This site on a bacterial relaxase poses a problem of mixed chemistry. Flexible, positively charged arginines and lysines lie among small nonpolar patches and exposed loop backbone, and a binder must meet them all while displacing water. The binder here is a 65-residue helical miniprotein. All structures and binding effects below are model predictions, not experimental findings.

Target sequence: MKTHTTNYKNTFIEVAEDSPVLQSEIPPLKRNRTLANIQYEMIAANPYKYSSDDVMFECFAIKNDISEVERSEARKEFFSKGQACFRSSALGKRYGFGIHHDAEGKVALYPVESTEYERFANDESVAHVKAMRTKRG

Starting binder: PDYENQDSFLAWIMAQAKKTMPKSKIRKIREGGGAKELLMQYMDEDEAAEDVKSFEKLMDAYLNQ

Here is the predicted structure of the unmutated complex.
Amino acid sequence: MKTHTTNYKNTFIEVAEDSPVLQSEIPPLKRNRTLANIQYEMIAANPYKYSSDDVMFECFAIKNDISEVERSEARKEFFSKGQACFRSSALGKRYGFGIHHDAEGKVALYPVESTEYERFANDESVAHVKAMRTKRG
Amino acid sequence: PDYENQDSFLAWIMAQAKKTMPKSKIRKIREGGGAKELLMQYMDEDEAAEDVKSFEKLMDAYLNQ
């Protein structure tokens, strides 16, 4: 059985090419907690603590009410299939956040208007990809 | 990651649907108005609501082959 990963290493995910946003926005609270809410809250408070896989599984576990006892088995099953990576996240597609993965695959957020975003966007020593577009362009 | 070559999230979701279920099931979902629910496996409801018509076009293109 193949184990999949969403992790990148030494990679900066830039905002989507088709994103109209020039200024970041903290994902607004809705009637129900959204994927963007969980991802933002987890990463912004804890820069470089979690890998992409950690964040994606946490989102899945919260949305599906996975108990602590069930988490080990649920995580194996979750990654037995390909899962969406941070290129798919609304953070980069809608809310104006770049997402840096360090050499260990741990993630941090950088607002598109920040000097740190500009530094990463111009840093030739990191790999660069863009958040996914909504449709093939 | 395994799907790094996809440029569009909706195209990636359509590819996952093709890998995981037969064409007849995809047709039932499309005809039963289930496209938004399928999208919500991968995105939040407001995103799904904005994207559902575009996704239905991808489904229709596949189903009309």

## Variant 1

Binder Leu10 rests against target Thr134, sharing a backbone hydrogen bond, and binder Asp46 forms a salt bridge with target Lys30. Does mutating leucine 10 to arginine and aspartate 46 to leucine give the target a stronger partner?

Prediction: No, a weaker one, so the starting design stays. The variant cannot be placed reliably on the target. Adding a positive charge and removing a negative one probably suits this basic surface poorly.

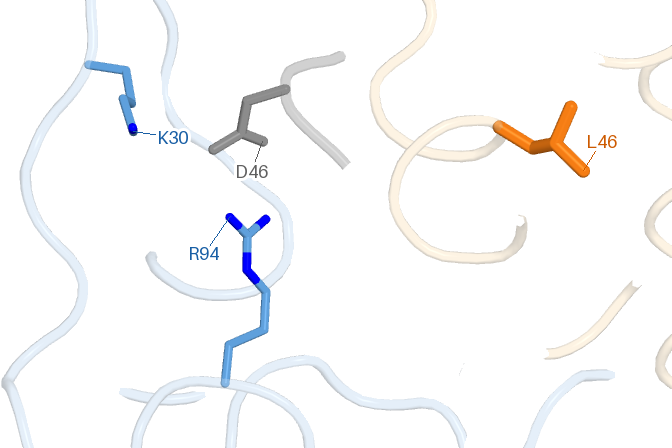
Aspartate 46 to leucine near target Lys30 and Arg94, with the old side chain gray, the new one orange and target residues blue. In every panel, a dashed line is a polar contact in that particular model; the text goes by what most predictions agree on, which may be fewer bonds.

## Variant 2

Glu50, in the binder's fourth helix, forms a salt bridge with target Arg94. How does mutating glutamate 50 to threonine affect binding?

Prediction: Positively, and the mutation is kept. Thr50 only grazes target Arg136, but the binder shifts. Its Glu4 gains a salt bridge to target Arg87 and a backbone hydrogen bond to Arg133, while some other N-terminal contacts go. The new seating may be worth more than the lost bridge.

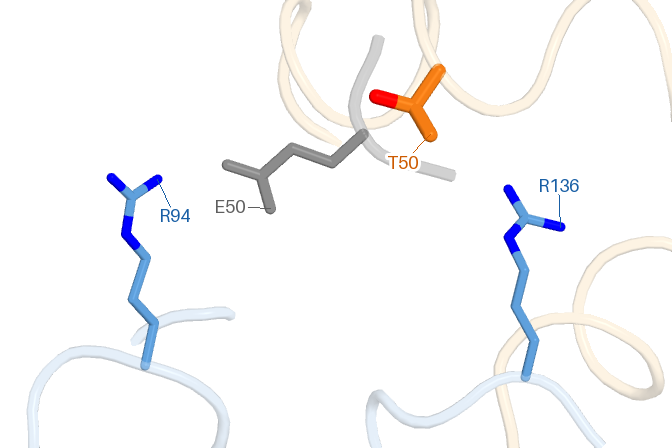
Glutamate 50 to threonine, with target Arg94 and Arg136.

## Variant 3

Gln6, in the binder's first helix, lies against target Arg136. If the binder carried glutamine 6 to methionine, would binding strengthen?

Prediction: Yes, it would, and Met6 is carried forward. Its backbone hydrogen-bonds to that of target Lys135, and binder Ser54 gains a hydrogen bond to Arg136. Neither bond uses the methionine side chain, so the benefit may be indirect.

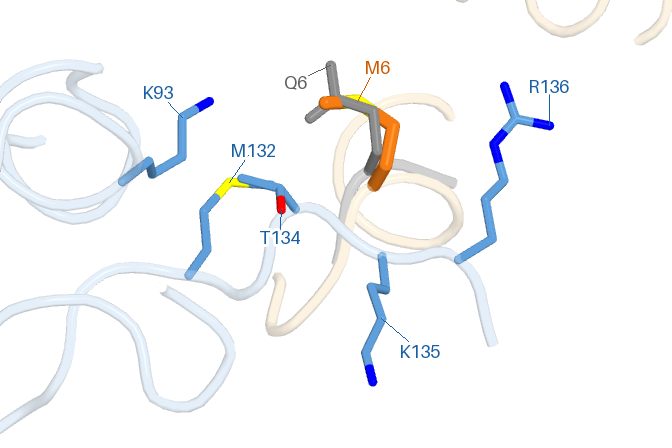
Glutamine 6 to methionine, with target Lys135 and Arg136.

## Variant 4

Binder Asp7 now pairs with target Arg136 and hydrogen-bonds to the Gly137 backbone, while binder Gln41 brushes target Leu35. With aspartate 7 to tyrosine and glutamine 41 to phenylalanine, does the variant retain, exceed or fall short of the binding of the best design so far?

Prediction: It falls short, and both mutations are dropped. Tyr7 still leans on Arg136 but loses both polar interactions, and Phe41 makes only glancing contacts. The missing charge pair is a plausible cause, though the mutations are not separated.

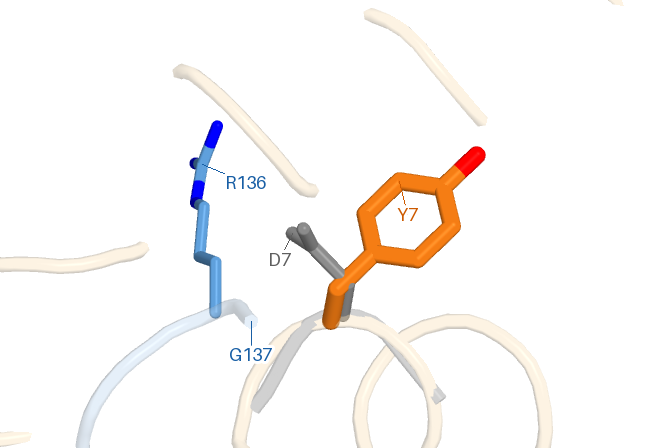
Aspartate 7 to tyrosine, with target Arg136 and Gly137.

## Variant 5

Binder Thr20 sits against target Lys81, and binder Tyr42 skims target Leu35, Gly82 to Ala84, and Ser88. Are threonine 20 to asparagine and tyrosine 42 to phenylalanine expected to increase affinity?

Prediction: Yes, an increase is expected, and both are kept. The two positions touch much what they did before. Elsewhere, binder Tyr3 settles against target Cys85, and the backbone of binder Met40 bonds to target Lys63. The local contacts do not explain the gain.

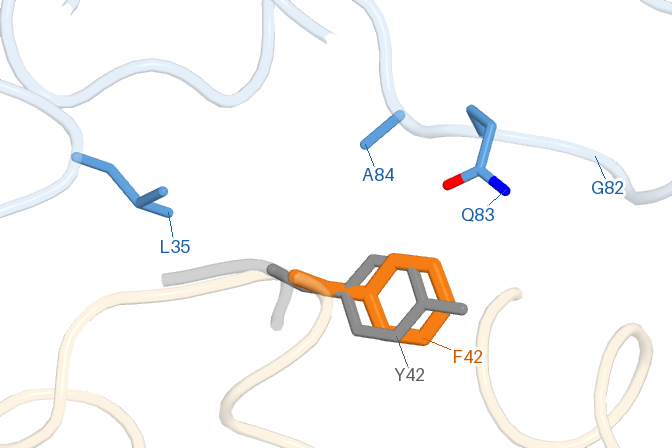
Tyrosine 42 to phenylalanine, with target Leu35, Gly82, Gln83 and Ala84.

## Variant 6

Binder Tyr3 hydrogen-bonds to the target's Cys85 backbone and touches Ser88 and Met132. Binder Phe9 covers target Ala84, Ser88 and Met132, and binder Glu47 pairs with target Lys93. Do tyrosine 3 to glutamate, phenylalanine 9 to leucine and glutamate 47 to glutamine make a stronger partner?

Prediction: No, a far weaker one, and none is kept. Glu3 preserves the hydrogen bond, but Leu9 loses Ala84 and Gln47 has no lasting contact. The binder shifts, breaking its Asp7 bridge to target Arg136. Losing two rings and a charge pair could all contribute.

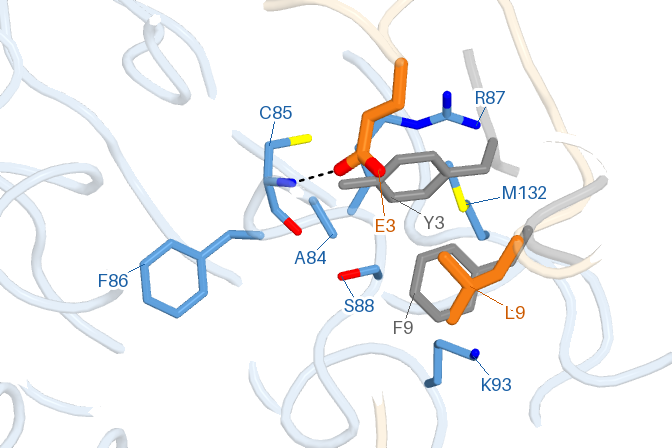
Tyrosine 3 to glutamate and phenylalanine 9 to leucine, with target Ala84, Cys85, Ser88 and Met132.

## Variant 7

From the binder's first helix, Phe9 presses on target Ala84, Ser88 and Met132. How does phenylalanine 9 to glutamine alone affect binding?

Prediction: Very negatively, so Phe9 stays. The binder docks differently, with Gln9 against target Leu35. A flexible polar amide is probably a poor substitute for a broad ring on this largely nonpolar patch.

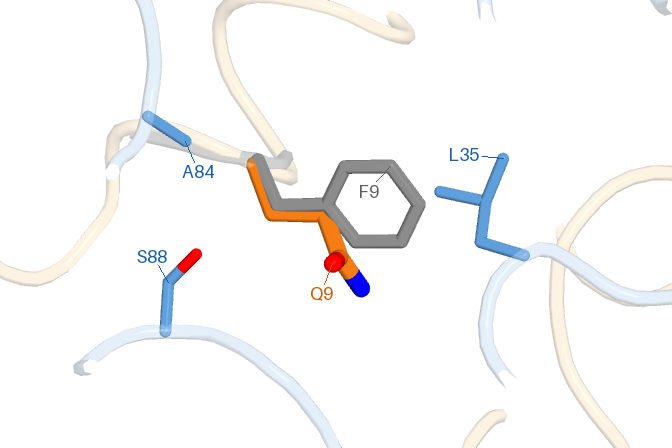
Phenylalanine 9 to glutamine, with target Leu35, Ala84 and Ser88.

## Variant 8

In the binder's N-terminal loop, Tyr3 bonds to the target's Cys85 backbone and Glu4 pairs with target Arg87. With tyrosine 3 to tryptophan and glutamate 4 to phenylalanine, would binding strengthen?

Prediction: No, it would weaken, and both are discarded. Trp3 covers target Ala84, Cys85, Ser88 and Met132 but forms no hydrogen bonds, and Phe4 cannot make the salt bridge. Extra nonpolar bulk apparently fails to repay these losses.

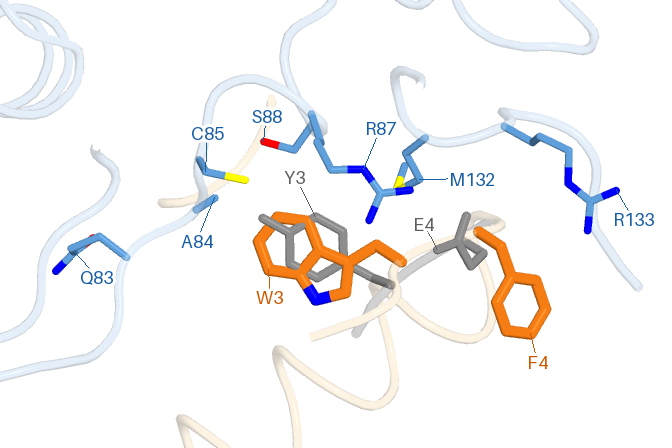
Tyrosine 3 to tryptophan and glutamate 4 to phenylalanine, with target Cys85, Arg87 and Met132.

## Variant 9

Binder Tyr3 offers its hydroxyl to the target's Cys85 backbone and its ring to Ser88 and Met132. Does tyrosine 3 to phenylalanine retain, exceed or fall short of the binding of the best design so far?

Prediction: It falls short, so Tyr3 stays. Phe3 touches target Ala84 and Met132 but loses Ser88 and the Cys85 bond. Only the hydroxyl differs, which suggests that it helps fix the ring in place.

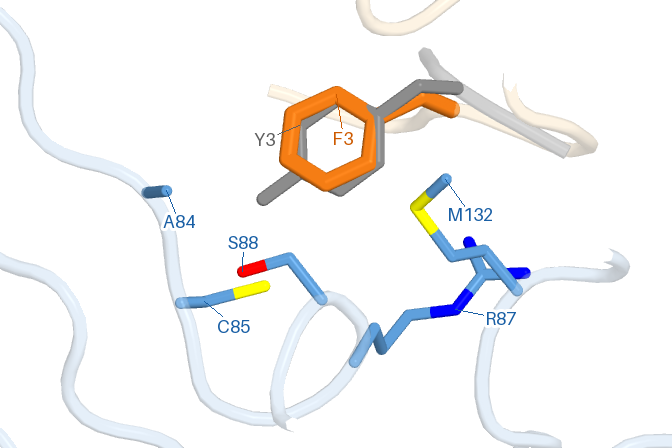
Tyrosine 3 to phenylalanine, with target Ala84, Cys85, Ser88 and Met132.

## Variant 10

Phe42, in the binder's third helix, lightly touches target Leu35 and Gly82 to Ala84. Is returning phenylalanine 42 to tyrosine expected to increase affinity?

Prediction: No real change is expected, and Phe42 stays. Tyr42 makes the same light contacts. Since either ring serves, the gain in variant 5 probably came from Asn20.

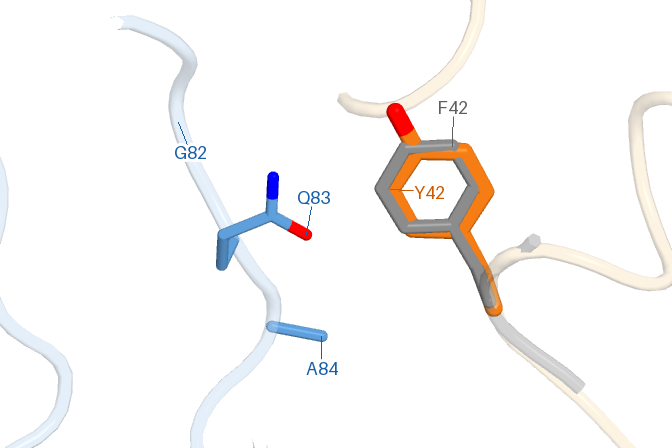
Phenylalanine 42 to tyrosine, with target Gly82, Gln83 and Ala84.

## Variant 11

Binder Glu4 pairs with target Arg87 and shares a backbone hydrogen bond with Arg133. Does glutamate 4 to aspartate give the target a stronger partner?

Prediction: No, an equivalent one, and Glu4 remains. Asp4 keeps both interactions and adds another hydrogen bond to Arg133. The flexible Arg87 can presumably reach either acid.

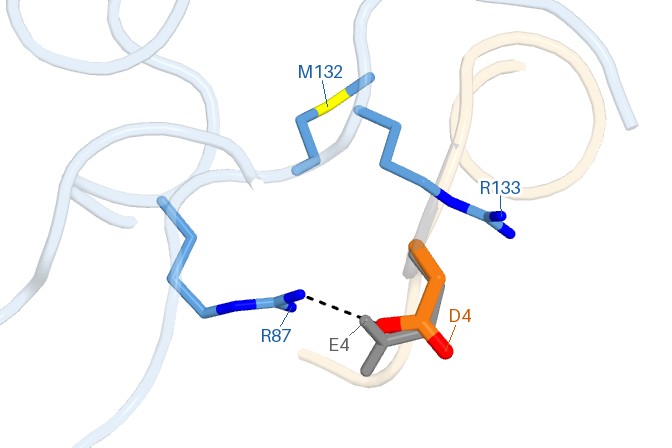
Glutamate 4 to aspartate, with target Arg87 and Arg133.

## Variant 12

Binder Phe9 covers target Ala84, Ser88 and Met132, and binder Ser54 hydrogen-bonds to target Arg136. How do phenylalanine 9 to histidine and serine 54 to leucine affect binding?

Prediction: Very negatively, and neither is kept. No dependable binding arrangement emerges. Histidine's smaller, polar ring may suit the patch poorly, and leucine has no group to replace the serine's hydrogen bond.

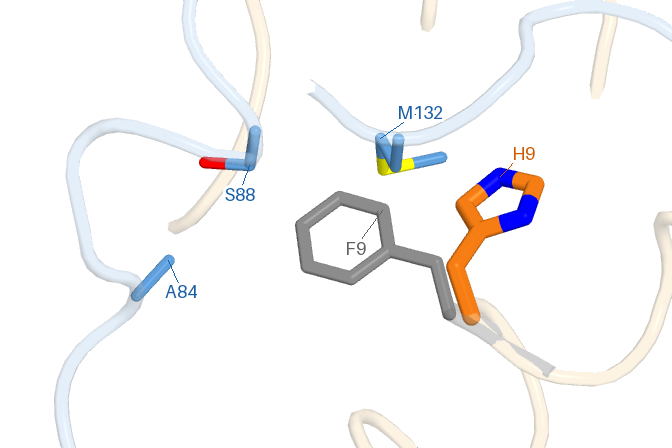
Phenylalanine 9 to histidine, with target Ala84, Ser88 and Met132.

## Variant 13

Binder Glu4 bridges to target Arg87, while binder Leu10 now only grazes target Arg136. With glutamate 4 to tyrosine and leucine 10 to aspartate, would binding strengthen?

Prediction: No, it would weaken sharply, and both are dropped. The binder's placement becomes uncertain. Tyrosine cannot supply the salt bridge, and aspartate might destabilize the first helix, but their effects cannot be told apart.

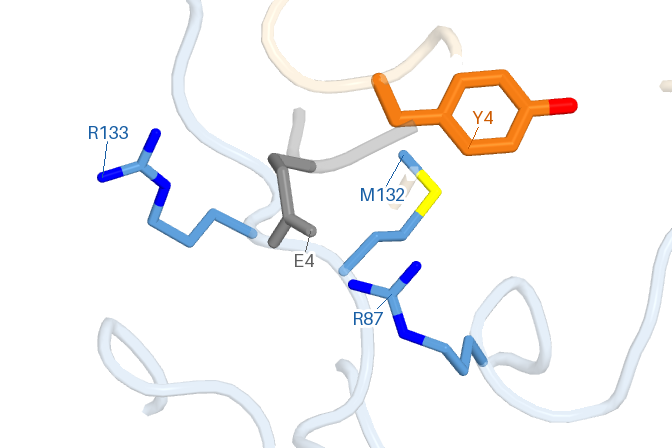
Glutamate 4 to tyrosine, with target Arg87 and Arg133.

## Variant 14

Binder Gln16 brushes target Gly82, binder Lys25 has no lasting target contact, and binder Ser54 hydrogen-bonds to target Arg136. With glutamine 16 to asparagine, lysine 25 to glutamate and serine 54 to aspartate, does the variant retain, exceed or fall short of the binding of the best design so far?

Prediction: It exceeds it, and all three are carried forward. Asn16 hydrogen-bonds to the Gly82 backbone, and Asp54 forms a salt bridge with Arg136. Glu25 stays clear of the target but makes the binder more negative. Any of these could help.

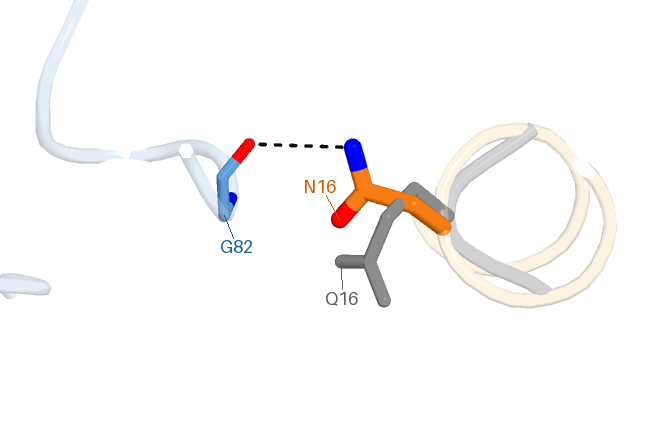
Glutamine 16 to asparagine, with target Gly82.

## Variant 15

Binder Phe9 covers the target's Met132 patch, binder Asp46 pairs with target Lys30 and Arg94, and binder Asp54 with target Arg136. Are phenylalanine 9 to lysine, aspartate 46 to valine and aspartate 54 to asparagine expected to increase affinity?

Prediction: No, a large decrease is expected, and none is kept. No trustworthy complex results. The likely trouble is a positive charge aimed at a nonpolar patch, together with the loss of two paired acids.

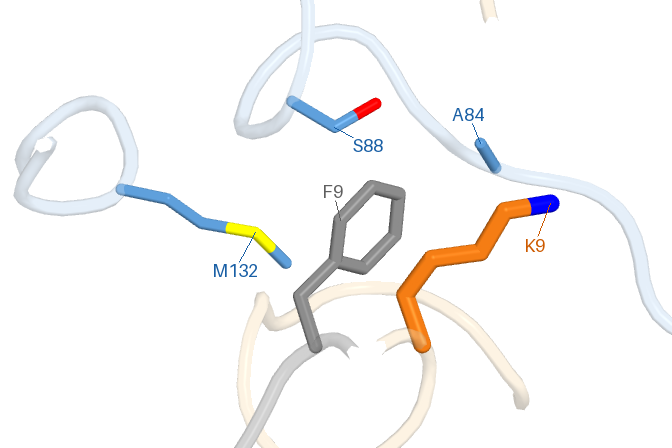
Phenylalanine 9 to lysine, with target Ala84, Ser88 and Met132.

## Variant 16

Binder Glu4 still contacts target Arg87 and Arg133. Now that Asn16, Glu25 and Asp54 are in the binder, does glutamate 4 to aspartate make a stronger partner?

Prediction: No, an equivalent one again, so Glu4 stays. Asp4 preserves the salt bridge and adds a hydrogen bond, while binder Met6 loses contact with target Arg136. Charge seems to matter more here than length.

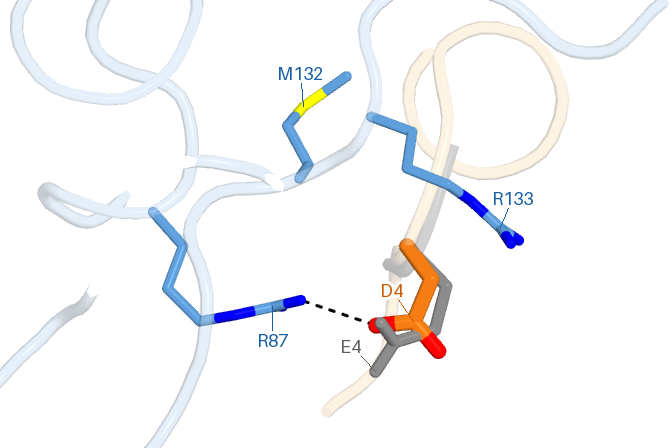
Glutamate 4 to aspartate, with target Arg87, Met132 and Arg133.

## What this target wants

The best design overall is variant 14, which is predicted to bind far better than the start, through a confidently modelled interface. It carries Met6, Asn16, Asn20, Glu25, Phe42, Thr50 and Asp54.

Final binder: PDYENMDSFLAWIMANAKKNMPKSEIRKIREGGGAKELLMQFMDEDEAATDVKDFEKLMDAYLNQ

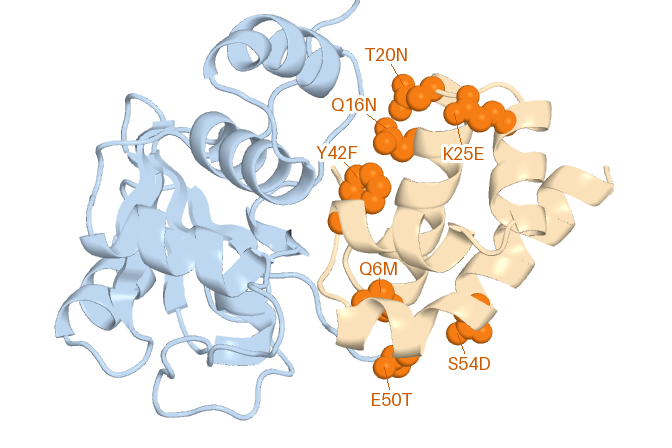
The whole final complex, with the target pale blue, the binder pale orange and the side chains that differ from the start as orange spheres.

The predictions favor two aromatic anchors on the binder: Phe9 over target Ala84, Ser88 and Met132, and Tyr3 with its hydroxyl bonded to the target's Cys85 backbone. Binder Trp12, never varied, and Asn16 and Asn20 line the target loop from Lys81 to Ala84.

Around this core, they favor acids facing the target's positive charges: either acid at binder position 4 for Arg87, Asp46 for Lys30 and Arg94, Glu47 for Lys93, and Asp7, Asp51 and Asp54 for Arg136. These pairs were mostly altered alongside other mutations or not at all, so their individual worth is uncertain. Not every bridge helps, since threonine beats glutamate at binder position 50. Methionine is preferred to glutamine at position 6, and position 42 accepts either phenylalanine or tyrosine.

The predictions argue against replacing Phe9, especially with a polar residue, removing the Tyr3 hydroxyl, or trading the remaining paired acids for uncharged side chains.